The target is a bacterial FkbM family methyltransferase, or possibly one domain of it.

Target sequence: MEVTSIDEFLQGKEVTFIKMDIEGAELEALKGAENTIKRYKPKLAICTYHKPMDIVNIPIYLKSIVPEYNIYLRHYSYGPLDTVCYAVYE

Starting nanobody, numbered sequentially along the chain: QVQLVESVGGLVQPGDSLRLSCAASGPDFSRYSMAWFRQVPGKEREFVSHISRGGSPLYADSVEGRFTISRDSAKRTVYLQMNTLAPEDTAAYYCAAIDIRRVGGRYLDPDYSWGQGTLVTVSS

In silico complex, binder last:
Amino acid sequence: MEVTSIDEFLQGKEVTFIKMDIEGAELEALKGAENTIKRYKPKLAICTYHKPMDIVNIPIYLKSIVPEYNIYLRHYSYGPLDTVCYAVYE
Amino acid sequence: QVQLVESVGGLVQPGDSLRLSCAASGPDFSRYSMAWFRQVPGKEREFVSHISRGGSPLYADSVEGRFTISRDSAKRTVYLQMNTLAPEDTAAYYCAAIDIRRVGGRYLDPDYSWGQGTLVTVSS
């Protein structure tokens, strides 16, 4: 089974929302969606707690490719560390 | 390569305010985003706040509304204004400079430079 990226899978199709909870692969998956994100600026909900620095690395990556994103971090009290990075284009 | 020096922290009472500063020396300050982290002994270093190269702030839930991050390019300094301090805010506070790296158009993992840390104690 071949590994593919969001950019390769979608091939330019529109997306309005992306949610990622993929066990530490979030930043790499976002890099594989860079063209889709730049083009469509979808709402993002990205888990940031699987790797030590993802809580910073994911927001700074997203702002570097879409400076217009409004970034929010929210912590949910009922799981292990459940911080989610939300990115919203107005 | 970039070197960071935090201001002296302090011992304060609950409800007090304190302003930390972090002065950068070395290469081009404008290429870095800046962050504050804190650490209670025996626990992992915790994200507090980040400010982008362009001045856009980001806050952890626990400090949003109470802390304000800002930067001054002329002074090569980042600040953390901490208001309404509580005993839970007691920690060693660390400044970080974060280099967003691209090579041949590819985004690499960010590179971090850290300050020495400064202790803030909020008495109970």
């Amino acid at each position: 089974m071949e590994v593919t990226s969001i950019d390769e899978f979608l091939q330019g199709k529109e997306v309005t929302f992306i949610k990622m909870d993929i066990e530490g692969a979030e930043l790499e998956a976002l890099k594989g969606a860079e063209n889709t994100i730049k083009r469509y600026k979808p709402k993002l909900a990205i888990c940031t707690y699987h790797k030590p620095m993802d809580i910073v690395n994911i927001p700074i990556y997203l702002k570097s490719i879409v400076p217009e994103y409004n970034i929010y971090l929210r912590h949910y009290s009922y799981g292990p560390l459940d911080t989610v990075c939300y990115a919203v284009y107005e | 390569q970039v070197q960071l020096v935090e201001s002296v922290g302090g011992l304060v009472q609950p409800g007090d305010s304190l302003r930390l500063s972090c002065a950068a020396s070395g290469p081009d300050f404008s290429r870095y985003s800046m962050a504050w982290f804190r650490q209670v002994p025996g626990k992992e270093r915790e994200f507090v706040s980040h400010i982008s190269r362009g001045g856009s702030p980001l806050y952890a839930d626990s400090v949003e509304g109470r802390f304000t991050i800002s930067r001054d390019s002329a002074k090569r300094t980042v600040y953390l204004q901490m208001n309404t301090l509580a005993p839970e805010d007691t920690a060693a506070y660390y400044c970080a400079a974060i280099d967003i790296r691209r090579v041949g158009g590819r985004y690499l993992d960010p590179d971090y430079s850290w300050g020495q840390g400064t202790l803030v104690t909020v008495s109970s």

All structures and binding changes described here are computational predictions, not observations.

## Step 1: Position 98

With the starting design as the template, I98Y lowers predicted affinity. Ile98, in the binder's CDR3, only grazes target Val56 and Ile60. With tyrosine the model cannot place the binder reliably, perhaps because the ring needs more room than this site offers. Ile98 stays.

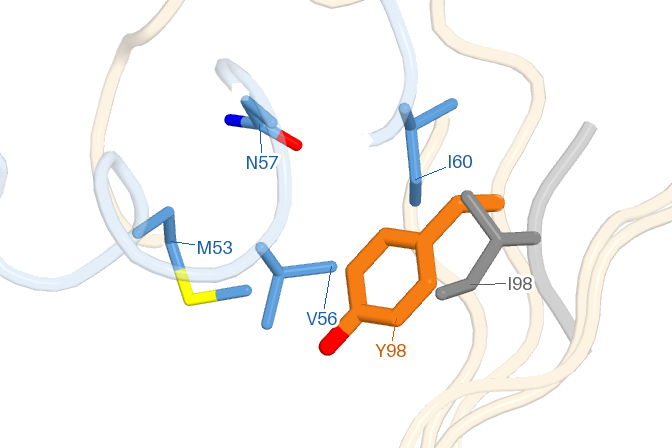
I98Y beside target Met53, Val56, Asn57 and Ile60, with the old side chain gray, the new one orange and target residues blue. These views use one predicted model apiece and draw its polar contacts as dashes; the text counts only contacts that most of the models share.

## Step 2: Positions 102 and 110

According to the structural model, R102V+P110Q decreases binding. In the template's CDR3, Arg102 forms a salt bridge with target Glu34, and Pro110 rests against target Asn57 and Ile60. The variant gives up both a charge and a rigid ring, and its pose is uncertain. Either loss could be responsible, and neither mutation is kept.

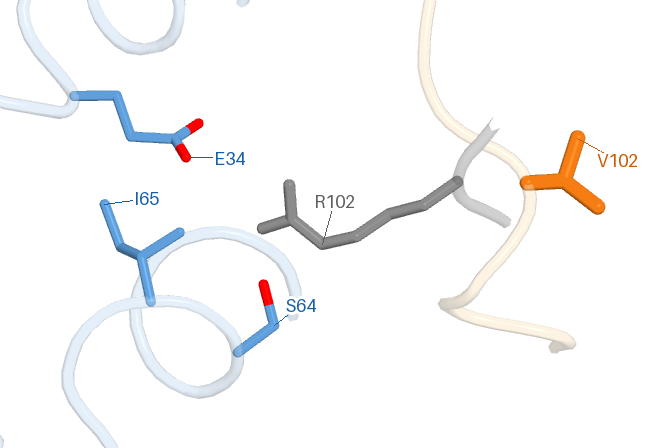
R102V, superposed near target Glu34, Ser64 and Ile65.

## Step 3: Positions 50 and 100

For H50V+I100F, the prediction is favorable. In CDR2, Val50 keeps the contact His50 makes with target Ile60. In CDR3, Ile100 reaches only that same residue, whereas Phe100 also meets target Leu27, Lys31, Asn57 and Tyr61. The pose shifts, bringing binder Ser52 against target Ile60 and Ser64, and binder Ser56 against target Lys63.

The aromatic ring plausibly fills a broad, partly hydrophobic patch between helices, although the credit cannot be divided between the mutations. The pair becomes the template.

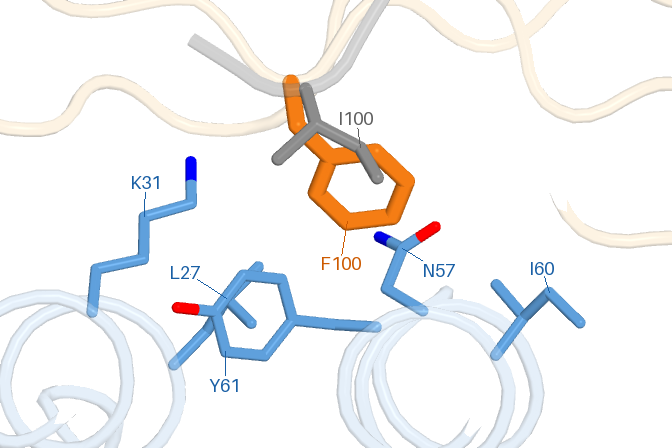
I100F, superposed among target Leu27, Lys31, Asn57, Ile60 and Tyr61.

## Step 4: Position 56

Relative to the template, S56K keeps predicted affinity near baseline. Serine and lysine at this CDR2 position both touch target Lys63. As the pose shifts, binder Phe47 gains target Ile55 while binder Ser52 loses target Ile60 and Ser64, among other exchanges that may cancel out. The template is unchanged.

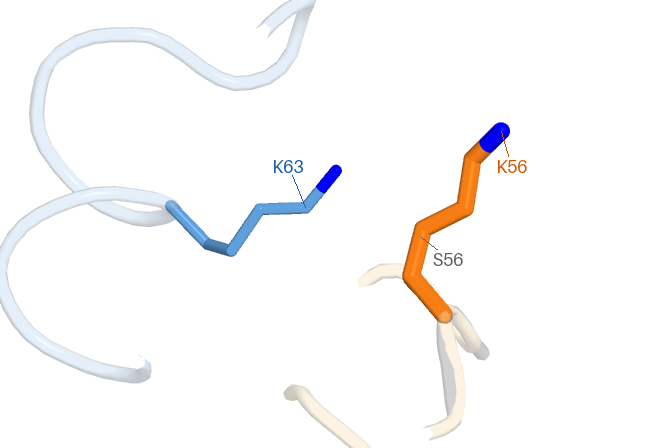
S56K, superposed beside target Lys63.

## Step 5: Position 98

In the model, I98P leaves binding essentially unaffected. Binder Ile98 brushes target Val56 and Asn57, while proline brushes only Val56, and a shift in pose again trades contacts elsewhere. Taken with step 1, this suggests that the site accepts a compact side chain more readily than a large ring. Ile98 is retained.

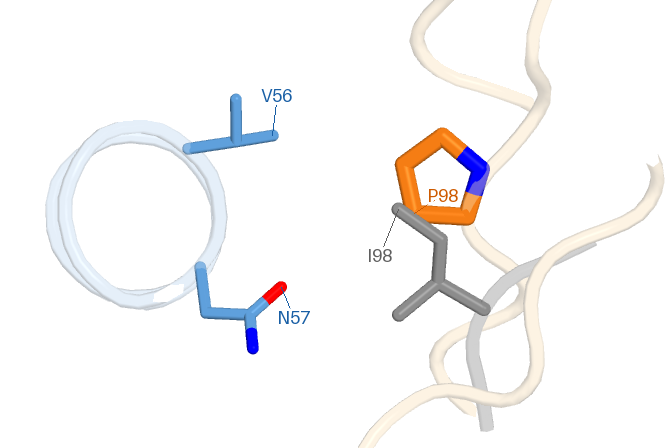
I98P beside target Val56 and Asn57.

## Step 6: Position 50

V50I is predicted to be strongly unfavorable. Binder Val50 lies against target Ile60, and adding one carbon leaves the model without a dependable pose. The fit may be sensitive to shape, but size alone is an incomplete explanation, since the starting design accommodates histidine here. Val50 stays.

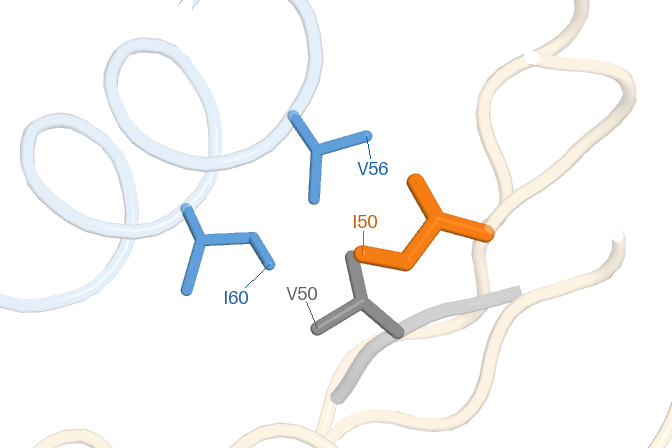
V50I beside target Val56 and Ile60.

## Step 7: Position 108

Against the template, L108F holds predicted affinity about level. This CDR3 residue hydrogen-bonds to target Lys31 through its backbone both before and after the mutation. Either amino acid can supply that bond, which probably explains the indifference. Leu108 is kept.

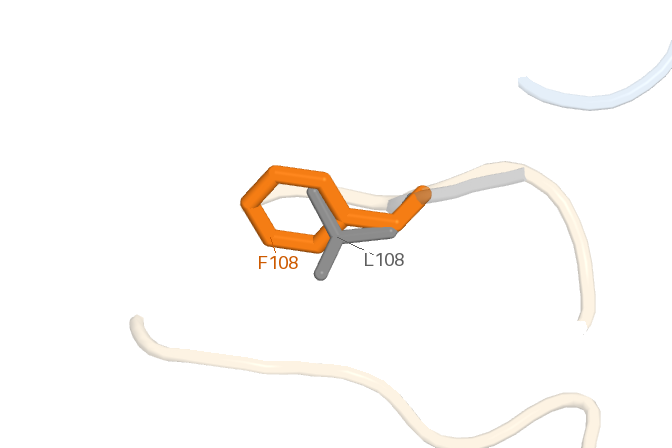
L108F, with no target residue close enough to be drawn.

## Step 8: Position 58

The model predicts that L58R sharply decreases binding. Leu58 in CDR2 nestles among target Pro59, Ile60, Lys63 and Ile71, whereas the arginine variant has no well-defined pose. A long, positive side chain is likely a poor match for a mostly nonpolar site bordered by lysine. Leu58 stays.

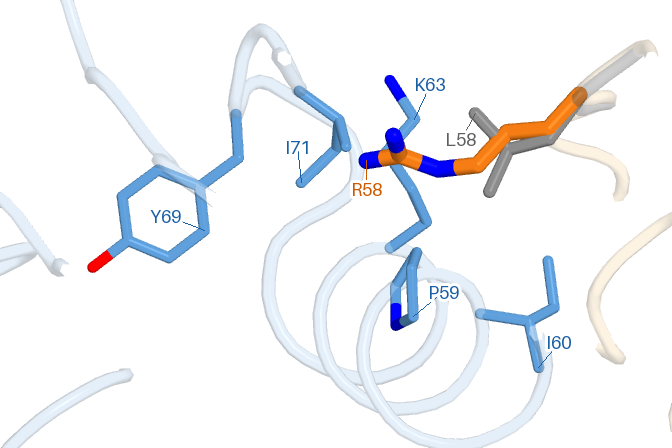
L58R, superposed near target Pro59, Ile60, Lys63, Tyr69 and Ile71.

## Step 9: Positions 50 and 98

For V50W+I98E, the computed effect is strongly unfavorable. Binder Val50 contacts target Ile60, and binder Ile98 skims target Val56 and Asn57. With both replaced, no reliable pose emerges. Tryptophan may crowd the helix, and glutamate may bury a charge beside nonpolar surface, but this step cannot separate the two. Both are discarded.

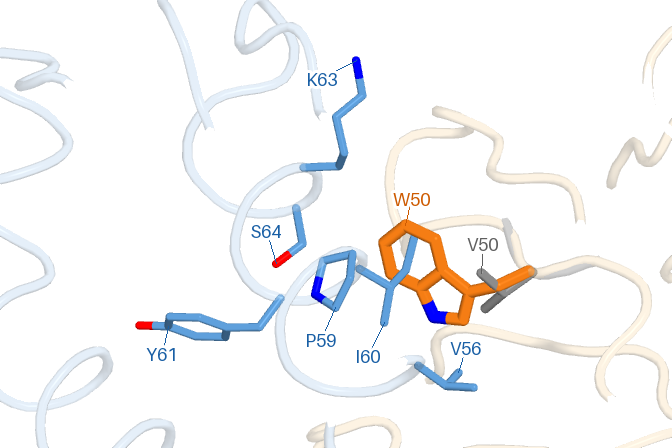
V50W, superposed near target Val56, Pro59, Ile60, Tyr61, Lys63 and Ser64.

## Step 10: Position 107

Compared with the template, Y107A raises predicted affinity. Tyr107 in CDR3 leans on target Glu28 and Lys31 and hydrogen-bonds to the Lys31 backbone. Alanine gives up that bond and touches target Lys31 and Tyr61.

The pose shifts, so binder Ser33, Phe47 and Val50 gain target Ile60, Ile55 and Val56, respectively, while binder Ser52 and Ser56 lose contacts. Removing the ring may let the binder settle better on the hydrophobic surface. Y107A joins the template.

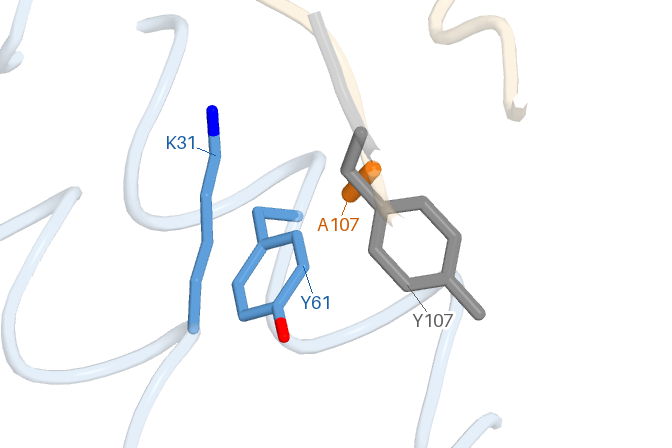
Y107A, superposed beside target Lys31 and Tyr61.

## Step 11: Position 112

According to the model, Y112G greatly decreases binding. Tyr112 in CDR3 lies against target Met53 and Asn57 and hydrogen-bonds to the latter. Glycine can offer neither side-chain interaction and may also loosen the loop, which could explain why the pose becomes uncertain. Tyr112 is retained.

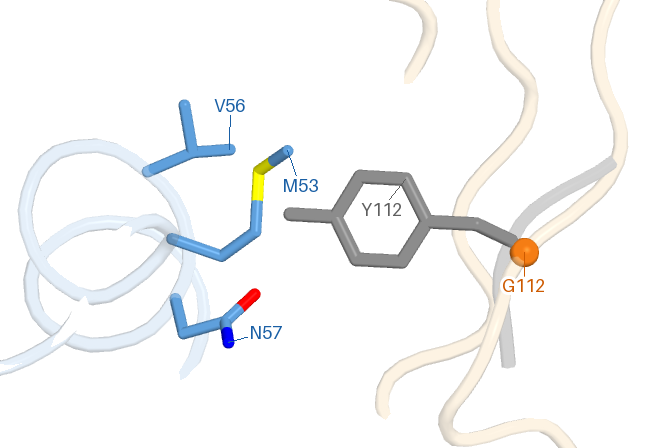
Y112G, superposed near target Met53, Val56 and Asn57.

## Step 12: Position 99

D99L comes out as favorable in the prediction. Neither aspartate nor leucine at this CDR3 position makes a lasting contact with the target, so contacts do not explain the gain. An effect on the loop's conformation, next to binder Phe100, is one possibility. D99L is carried forward.

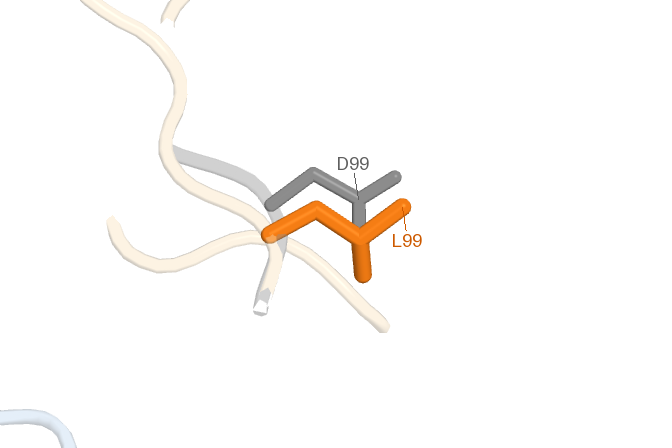
D99L, with no target residue near enough to be shown.

## Step 13: Position 106

With the template as the baseline, R106H leaves predicted affinity about the same. Arg106 in CDR3 forms a salt bridge with target Glu28, while histidine has no persistent partner. Elsewhere, binder Asp61 gains a contact with target His75. The bridge appears dispensable, but with no gain in hand the template keeps Arg106.

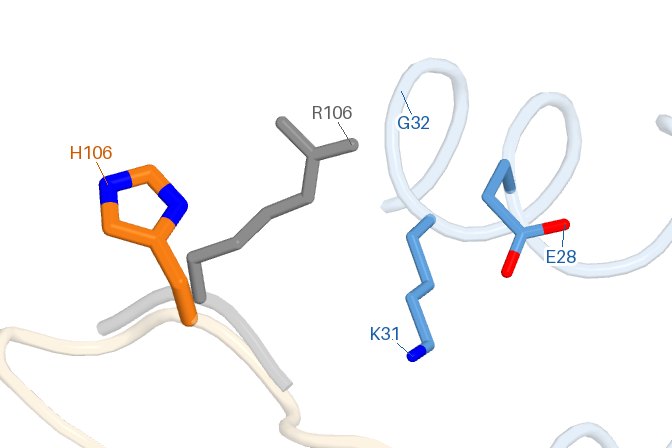
R106H near target Glu28, Lys31 and Gly32.

## Step 14: Positions 59 and 109

The model finds binding largely unaffected by Y59F+D109K. Either ring at CDR2 position 59 only grazes target Leu73. In CDR3, Asp109 forms a salt bridge with target Lys31 but also sits near the like charge of target Glu28, whereas Lys109 just brushes Lys31. Losing an attraction and a repulsion together may roughly balance. Neither mutation is adopted.

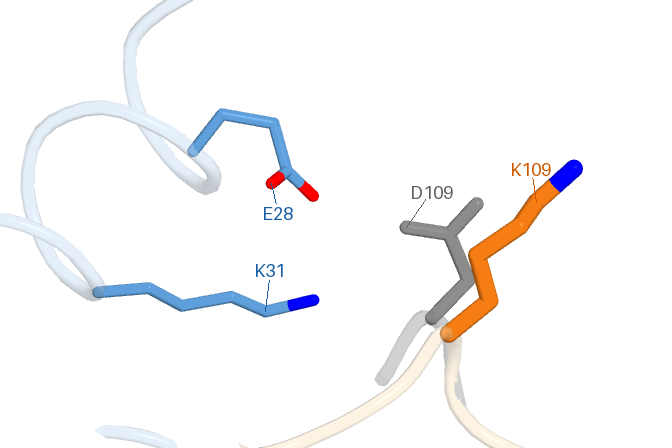
D109K near target Glu28 and Lys31.

## Step 15: Position 33

The predicted effect of S33G is favorable. Ser33 in CDR1 presses against target Ile60, which glycine hardly reaches. Meanwhile, binder Phe47, Ile98 and Phe100 gain contacts with target Leu73, Val56 and Leu27, respectively. Removing a small polar side chain seems to let these hydrophobic groups fit more closely. S33G enters the template.

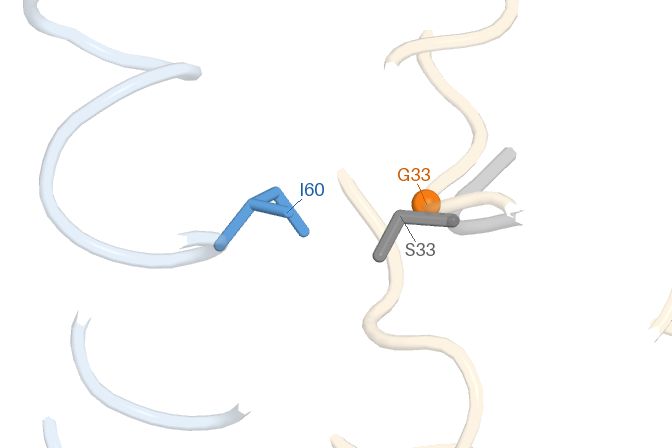
S33G beside target Ile60.

## Step 16: Position 102

Relative to the template, R102I lowers predicted affinity steeply. Binder Arg102 pairs with target Glu34, while isoleucine finds no stable contact. Binder Phe100 also loses target Lys31, and a new hydrogen bond from binder Arg106 to the Lys31 backbone evidently does not compensate. In line with step 2, the Glu34 salt bridge appears to anchor the loop. Arg102 stays.

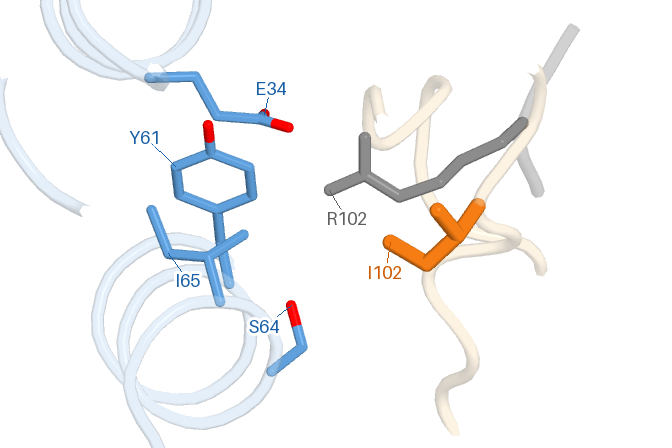
R102I near target Glu34, Tyr61, Ser64 and Ile65.

## The resulting design

The best design carries S33G+H50V+D99L+I100F+Y107A. It is predicted to bind far better than the starting nanobody, and its interface is modelled with confidence.

Final sequence: QVQLVESVGGLVQPGDSLRLSCAASGPDFSRYGMAWFRQVPGKEREFVSVISRGGSPLYADSVEGRFTISRDSAKRTVYLQMNTLAPEDTAAYYCAAILFRRVGGRALDPDYSWGQGTLVTVSS

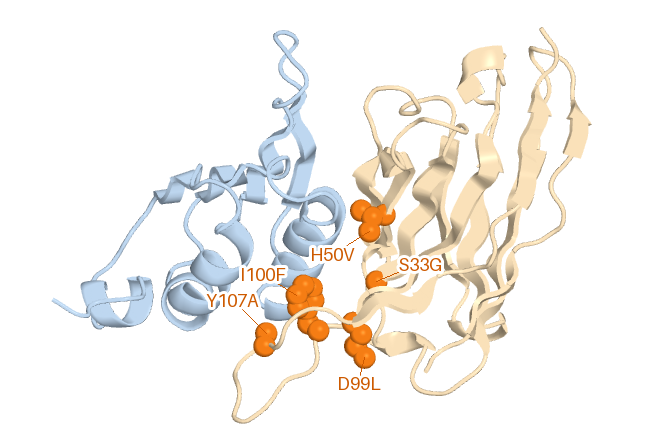
The whole final complex, with the target pale blue, the binder pale orange and side chains that differ from the start as orange spheres.

## What this target wants

The predictions favor a close hydrophobic fit around target Met53, Ile55, Val56, Pro59, Ile60, Ile71 and Leu73. The binder supplies it through Val50, Leu58 and Ile98, together with the untested framework aromatics Phe37, Phe47 and Trp114. Binder Phe100, introduced alongside Val50, extends this surface to target Leu27 and Tyr61.

Two further binder residues look especially important: a long, positive side chain at 102 for target Glu34, and a hydrogen-bonding aromatic at 112 for target Met53 and Asn57. The model also prefers glycine at binder position 33, alanine at 107 and, for unclear reasons, leucine at 99. Binder positions 56, 59, 106, 108 and 109 tolerate the substitutions tried.

The predictions argue against enlarging binder Val50, placing tyrosine at 98 or arginine at 58, and removing either the charge of Arg102 or the side chain of Tyr112.